User: The target is a helix-turn-helix DNA binding domain protein from Caudoviricetes, possibly just one domain of it: MTVREKRIPLSPRLALDQFKEVWGDGYLLGDIATKLTCIEFEAMADLLLAIGVDERTIEAFEDDHSEGDDCGDMHCRCGDTDCIEERTKA

The starting binder is a nanobody: DVQLQASGGGSVQAGGSLRLSCVASQNISNFKSVGWYRQVPGSQRERVALIEYGIIIYAGSVEGRFTISRDNAKNSIYLQMNNLKPEDSAVYYCRARDNNKYWGQGTQVTVSS

The predicted pose of the binder on its target:
Amino acid sequence: MTVREKRIPLSPRLALDQFKEVWGDGYLLGDIATKLTCIEFEAMADLLLAIGVDERTIEAFEDDHSEGDDCGDMHCRCGDTDCIEERTKA
Amino acid sequence: DVQLQASGGGSVQAGGSLRLSCVASQNISNFKSVGWYRQVPGSQRERVALIEYGIIIYAGSVEGRFTISRDNAKNSIYLQMNNLKPEDSAVYYCRARDNNKYWGQGTQVTVSS
């Protein structure tokens, strides 16, 4: 059994800077967008906005995520009347 | 793989109740989201109720009448449907989700006035 080196975490500020640099990437976000539930997407999008990721990047991330939603889900963009009513309520 | 077996559908008079059950072939605690969708012929399948990260979400048309629950020990997801209306008539599908979506076969619910 090999001894595993303990991971040394960055300071909180440096961790956020690195997260922004790495995860503020349209290709990386696009790869996961349809795999996220609406709750997971909202949490990620809010964090990305809060740490200063460009809003256009976040908008593209939402566009990509919406492709994976079903009718009645928050980010579904189909034209079905019942779906539109459900997803526009509070 | 992931198998979901839905049951409990049937015919009932308006104002009646039904309880749907869905049994998963693997531990349902492994899923990010579990829930129920329904489909009327000629329409798309639409969300009825979900449990996602401990949060319960209902379609507005069923809130207050339907109750979703889960039993991790039995790998089961339930939908208690009370005060049923003719517009609740549909094929009901259970869904489990991780990064992928898994659908059960449907169970027919028919509510007559």
């Amino acid at each position: 059994m090999t001894v595993r080196e303990k991971r040394i975490p960055l300071s909180p500020r440096l961790a956020l800077d690195q997260f922004k640099e790495v995860w503020g990437d349209g290709y990386l976000l696009g790869d996961i967008a349809t795999k996220l539930t609406c709750i997971e997407f909202e949490a990620m999008a809010d964090l990305l906005l809060a740490i200063g990721v460009d809003e256009r990047t976040i908008e593209a991330f939402e566009d990509d995520h919406s492709e994976g939603d079903d009718c009645g889900d928050m980010h579904c963009r189909c034209g079905d009347t019942d779906c539109i009513e459900e997803r526009t309520k509070a | 793989d992931v198998q979901l077996q839905a049951s409990g559908g049937g015919s009932v008079q308006a104002g009646g109740s039904l309880r749907l059950s869905c049994v998963a072939s693997q531990n349902i605690s492994n899923f990010k989201s579990v829930g129920w969708y329904r489909q009327v012929p000629g329409s798309q399948r639409e969300r009825v109720a979900l449990i996602e990260y401990g949060i319960i979400i209902y379609a507005g048309s069923v809130e207050g009448r339907f109750t979703i629950s889960r039993d991790n020990a039995k790998n089961s997801i339930y939908l208690q449907m009370n005060n049923l209306k003719p517009e609740d008539s549909a094929v009901y599908y259970c869904r489990a989700r991780d990064n992928n979506k898994y659908w059960g076969q449907g169970t027919q619910v028919t509510v007559s006035s």

Where do they meet?

Model: The structures and outcomes here are all computed, not measured. Numbering runs sequentially along each chain, without an antibody scheme.

The binder's CDR2 meets target T37, I39 and E40, mainly through E52 and Y53. CDR3 lies along target T34 to T37 and reaches target G68 and D70. Framework residues Y37, Q44 and R47 hold the target's acidic loop from D70 to D73, and R47 also pairs with target E86.

User: Should I prioritize R97H+N99R when choosing which binders to make?

Model: Yes, predicted binding rises, and this variant becomes the parent for further changes. In CDR3, R97 hydrogen bonds to the backbone of target T34 and L36. H97 bonds to that of target K35 instead, still resting against target T37. R99 only grazes target K35, where N99 was packed. Elsewhere, binder R45 engages target D70 and C71, while binder K32 lets go of target T37 and E40. Neither change can be credited alone.

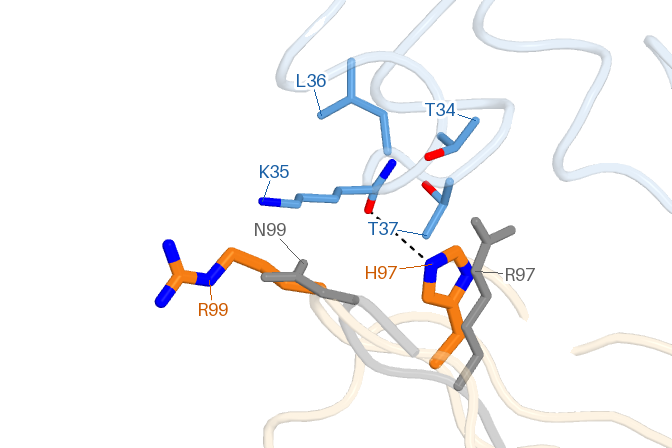
R97H+N99R is shown by target T34, K35, L36 and T37, with old side chains gray, new ones orange and target residues blue. Here and below, any dashes link polar atoms that lie close in one sampled model; the text goes by what most predictions agree on, which may be fewer bonds.

User: How's binding affected by Y53P?

Model: Very negatively, in the prediction. Y53 in CDR2 lies against target I39 and E40 and hydrogen bonds to E40. With proline, the binder cannot be placed reliably. Losing the aromatic ring and its hydroxyl probably matters, and proline may also distort the loop.

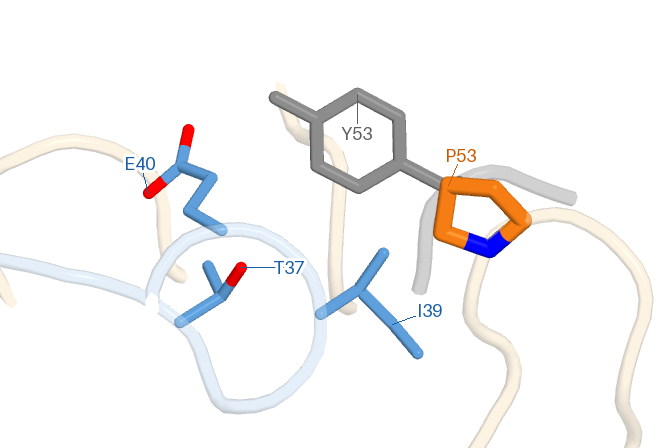
Y53P is shown with target T37, I39 and E40.

User: Is binding to the target worse or better with S33N+H97L?

Model: Worse, as modelled. S33 in CDR1 and H97 both touch target T37, and leucine cannot reproduce histidine's hydrogen bond to the target K35 backbone. That loss may contribute, but the variant's placement is uncertain.

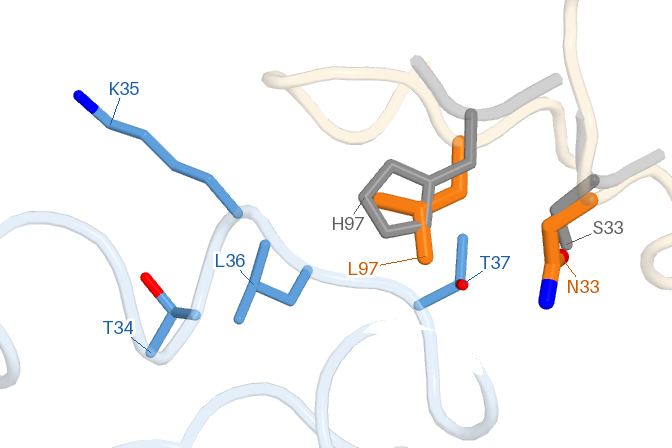
S33N+H97L is shown with target T34, K35, L36 and T37.

User: Rate R99Y+K101S: helps, hurts, or neutral?

Model: It hurts predicted binding badly. In the parent's CDR3, R99 grazes target K35 and K101 hydrogen bonds to the target G68 backbone. No dependable complex emerges for the variant. Removing two positive charges near an acidic surface is a plausible cause.

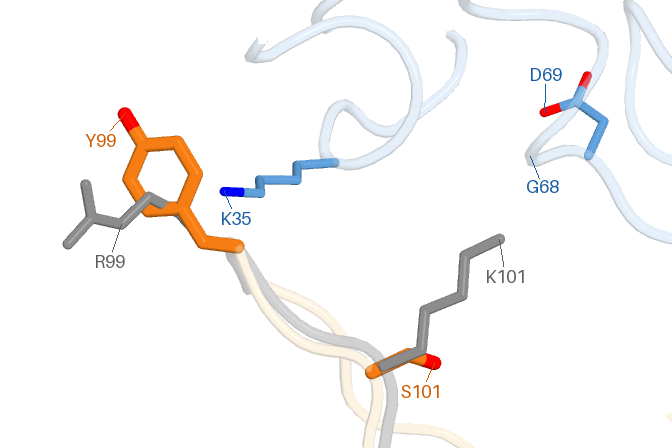
R99Y+K101S is shown with target K35, G68 and D69.

User: Should I prioritize S33G+H97M?

Model: No, predicted binding falls sharply. Glycine removes a side chain that touches target T37, and methionine lacks the ring nitrogens that let histidine bond to target K35. The binding geometry is unresolved, so either change could be responsible.

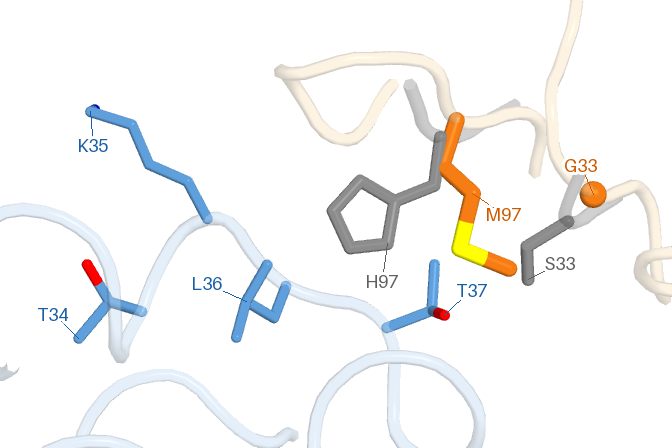
S33G+H97M is shown with target T34, K35, L36 and T37.

User: How's binding affected by Y58R+A59T+H97K?

Model: It isn't, really, in the prediction, so the parent stays. In CDR2, R58 remains marginal, while T59 sits closer against target E86 than alanine does. K97 keeps the contact with target T37 and shifts the backbone hydrogen bond from target K35 to T34. Binder R95 gains salt bridges to target D70 and D73, but binder R45 releases target D70 and C71. The gains and losses may cancel.

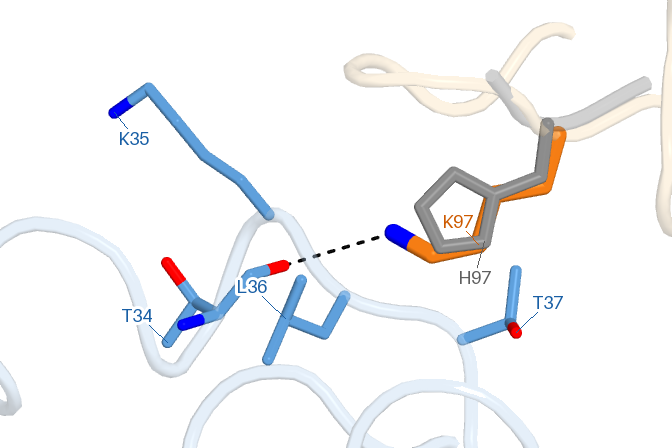
H97K is shown with target T34, K35, L36 and T37.

User: Is binding worse or better with Y58F+R99E?

Model: It is predicted to be worse. Y58 only brushes target E86 and K89, as R99 does target K35, and the variant has no trustworthy placement. Contacts explain little here, though the acidic target may repel the new glutamate.

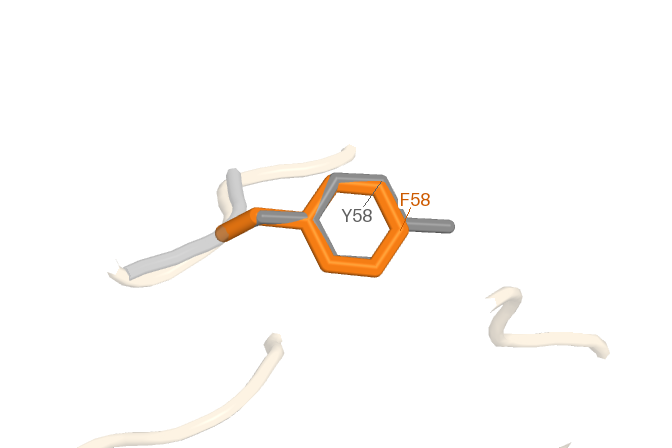
Y58F is laid onto the parent's pose, with no target residue near enough to draw.

User: Does R95Y help, hurt, or make no difference?

Model: It hurts modelled binding. R95 in CDR3 makes only light contact with target D73, yet tyrosine leaves the complex poorly defined. Arginine's attraction to the acidic loop may count even without close packing.

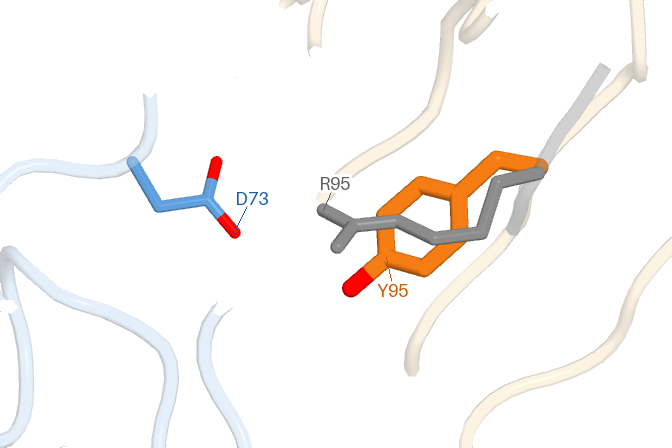
R95Y is shown with target D73.

User: Is A59G+D98G one to prioritize?

Model: No, expected binding falls. A59 skims target E86 and K89, and D98 skims target K35, so little direct contact is at stake. The variant finds no clear placement, perhaps because the glycines loosen CDR2 and CDR3.

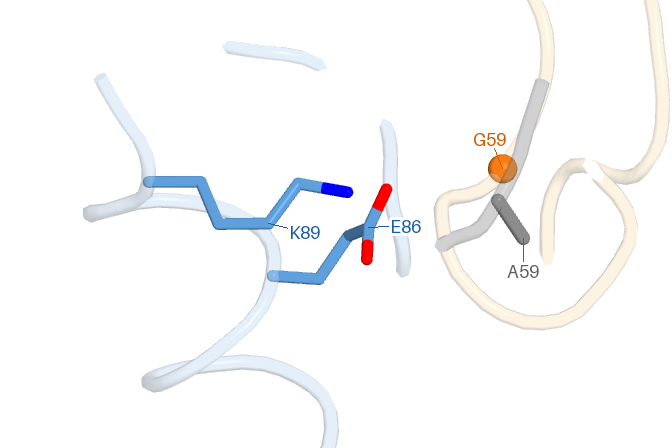
A59G is shown with target E86 and K89.

User: How's binding affected by S33D+I55P?

Model: Very negatively, as computed. In the parent, S33 rests on target T37 and I55 brushes target I39, but the variant's contacts cannot be assigned. Aspartate adds negative charge near an acidic surface, and proline could bend CDR2.

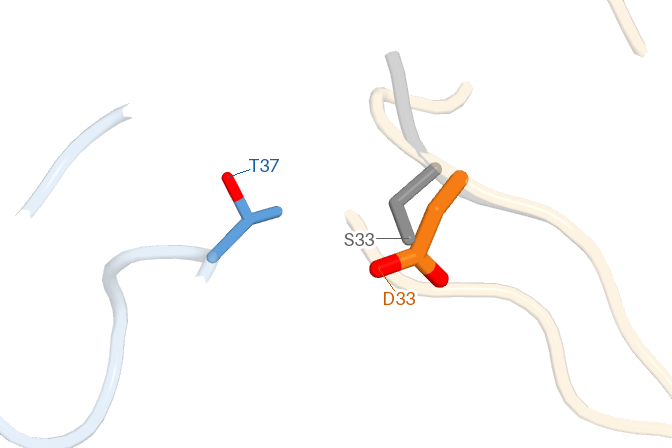
S33D is shown with target T37.

User: Is binding worse or better with I55L+D98F?

Model: Worse, by the prediction. I55 lightly touches target I39, and D98 lightly touches target K35. The changes reshape one hydrophobic side chain and replace a small acid with a bulky ring. With no reliable structure for the variant, the contacts don't explain the drop.

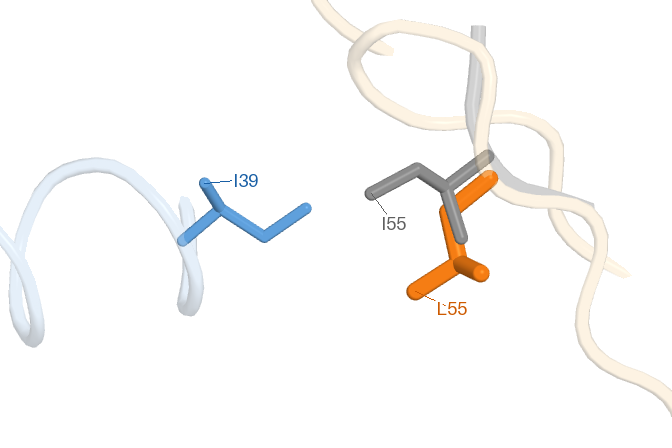
I55L is shown with target I39.

User: Rate A59R: helps, hurts, or neutral?

Model: It helps predicted binding, and this variant is the new parent. Alanine hardly reaches target E86, whereas arginine packs against it. Binder R47 meanwhile moves its salt bridge from target E86 to D73. A long, positive side chain seems to suit the target helix bearing D82 and E86.

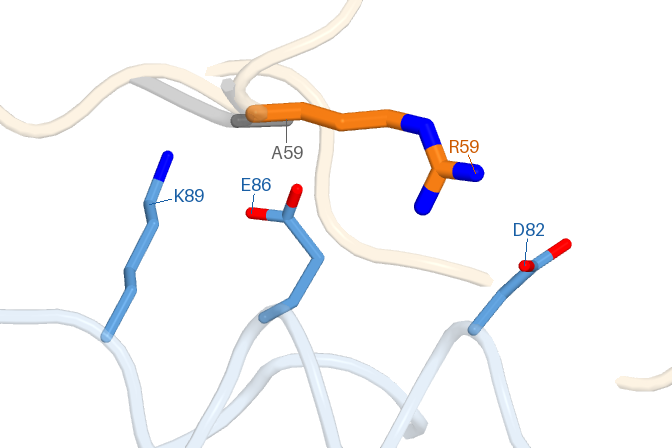
A59R is shown with target D82, E86 and K89.

User: Should I prioritize Y53S?

Model: No, predicted binding falls steeply, and no convincing complex forms. Serine keeps a hydroxyl but is probably too short to cover target I39 or reach target E40 as tyrosine does. Together with Y53P, this suggests that the large ring matters.

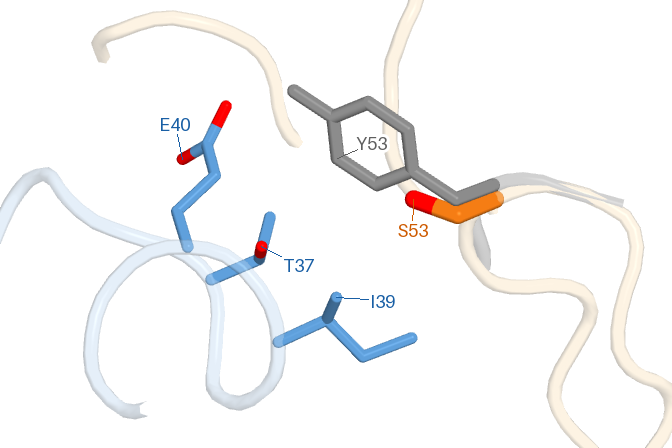
Y53S is shown with target T37, I39 and E40.

User: How's binding affected by E52D+Y53W+I57R?

Model: Positively, in the prediction, and all three changes pass into the parent. D52 keeps glutamate's hydrogen bonds to target T37 and the backbone of target C38 and I39, using a shorter side chain. W53 preserves the packing against target I39 and E40 and the hydrogen bond to E40. R57 just reaches target M74, where I57 has no steady contact. Binder I55 also settles against target I39, binder R95 pairs with target D73, and binder R47 returns to target E86. This variant alone cannot apportion the gain.

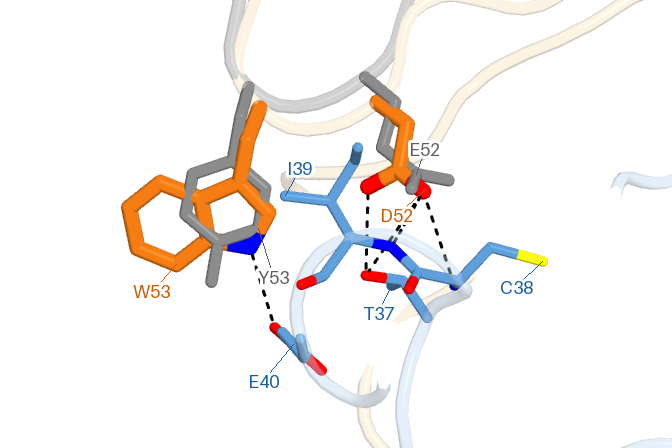
E52D+Y53W is shown with target T37, C38, I39 and E40.

User: Is binding worse or better with S33K+Y58G+K101R?

Model: Much worse, as modelled. K33 retains the contact with target T37 and adds a salt bridge to target D73. R101 keeps the bond to target G68 and adds one to the target T34 backbone, while position 58 stays peripheral. However, framework Q44, R45 and E46 lose contacts with target C78, D70 and C71, respectively. Those losses, or glycine's flexibility, may outweigh the new bonds.

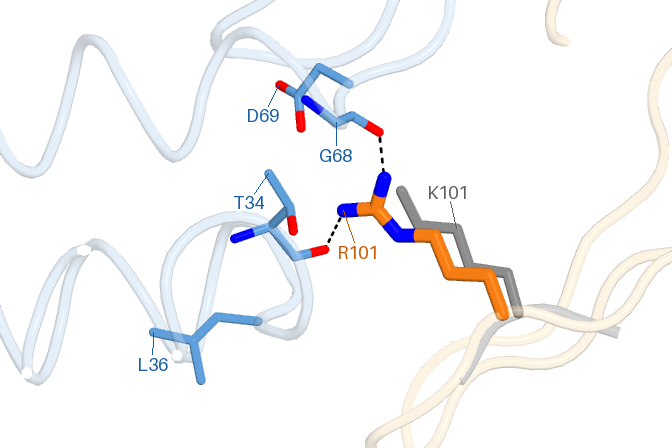
K101R is shown with target T34, L36, G68 and D69.

User: How would you rate D52V+K101T?

Model: It hurts predicted binding severely, leaving no reliable placement. Valine cannot accept the hydrogen bonds that D52 makes with target T37, C38 and I39, and threonine probably falls short of target G68. Either loss could matter.

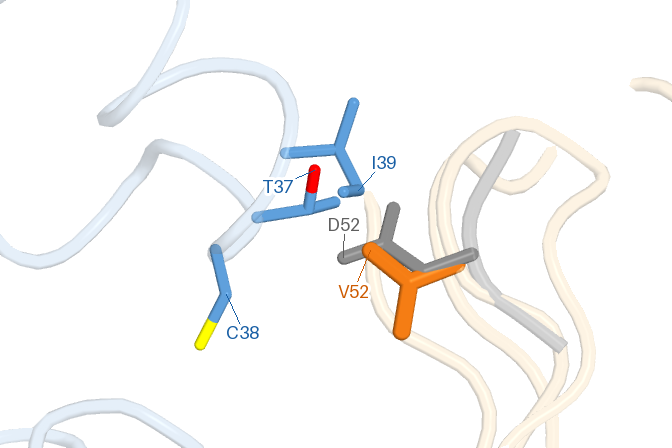
D52V is laid onto the parent's pose beside target T37, C38 and I39.

User: Should D52F+H97R be a priority?

Model: No, computed binding falls a long way, and the binder's position is unclear. Phenylalanine puts a bulky nonpolar ring where D52 bonds to the target backbone. H97R restores the starting residue beside target T37, where arginine fits in the starting design. That makes D52F the likelier cause, though it isn't isolated.

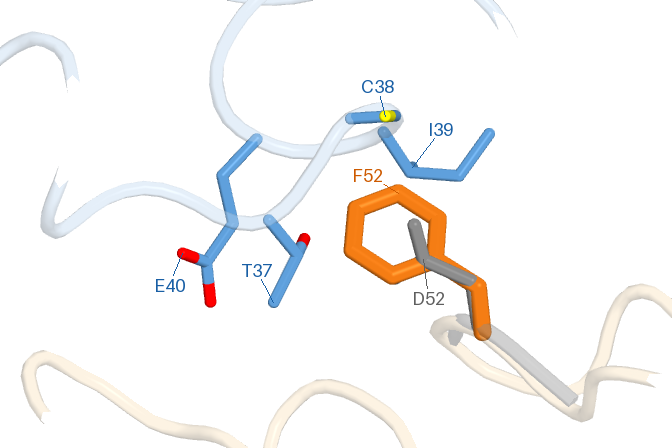
D52F is laid onto the parent's pose beside target T37, C38, I39 and E40.

User: How's binding affected by L50R+D98A?

Model: Very negatively, according to the prediction. In CDR2, R50 forms a salt bridge with target D73, which leucine only grazes. A98 loses a faint contact with target K35. Binder K32 regains target T37 and E40, and binder H97 bonds to target K35, while binder S33 leaves target T37. These contacts don't account for so large a drop.

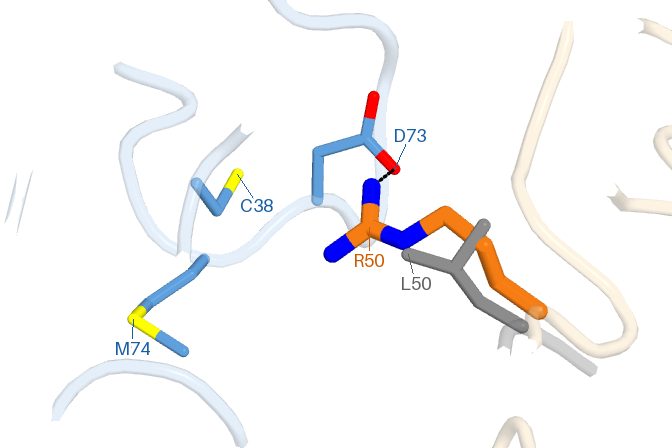
L50R is shown with target C38, D73 and M74.

User: Is binding worse or better with D52E?

Model: Worse, as predicted. Glutamate still bonds to the backbone of target C38 and I39, but it packs against target T37 without aspartate's hydrogen bond. This single reversal suggests that, in this parent, the shorter acid positions its carboxylate better.

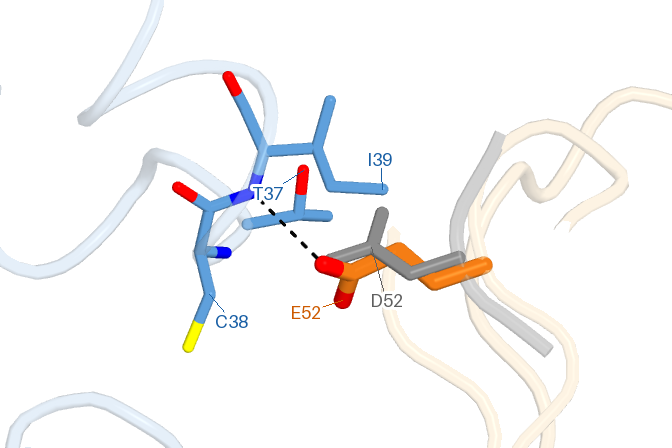
D52E is shown with target T37, C38 and I39.

User: Which design comes out best overall?

Model: The one carrying E52D+Y53W+I57R+A59R+R97H+N99R. Its predicted binding is far better than the starting design's, with moderate confidence in the modelled interface.

Its sequence is: DVQLQASGGGSVQAGGSLRLSCVASQNISNFKSVGWYRQVPGSQRERVALIDWGIIRYRGSVEGRFTISRDNAKNSIYLQMNNLKPEDSAVYYCRAHDRNKYWGQGTQVTVSS

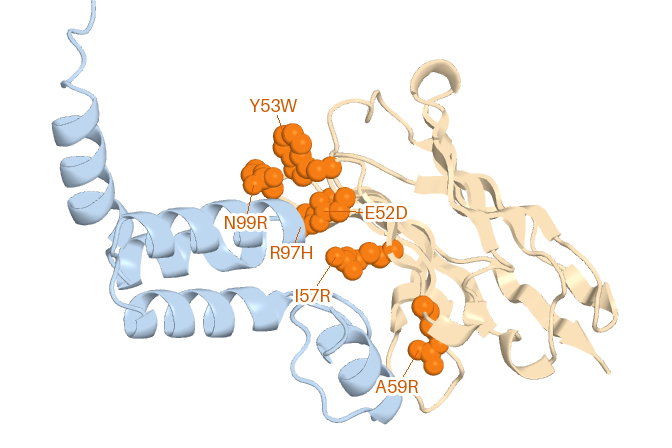
The whole final complex is shown with the target pale blue, the binder pale orange and side chains that differ from the start as orange spheres.

User: What does this target want from a binder?

Model: The predictions favor a short acid at binder position 52, hydrogen bonding to target T37 and the backbone of C38 and I39. Beside it, at 53, they favor a large aromatic that covers target I39 and donates a hydrogen bond to target E40. Binder S33 and H97 rest against target T37, and lysine appears tolerable at 97 in one combination.

Around the acidic patches, they favor well-placed positive side chains. In the final model, binder R45, R47, R59, R95 and R99 pair with target D70, E86, D82, D73 and E40, respectively. Binder K101 bonds to target G68, and framework Y37 supports the target's D70 to D73 loop.

They disfavor proline or serine at 53 and tyrosine at 95. Variants with nonpolar residues at 52, short ones at 101 or new glycines in the CDRs also fare poorly, although those changes never appear alone. Extra positive charge is not enough in itself: variants with K33 or R50 gain a salt bridge to target D73 and are still predicted to bind far worse.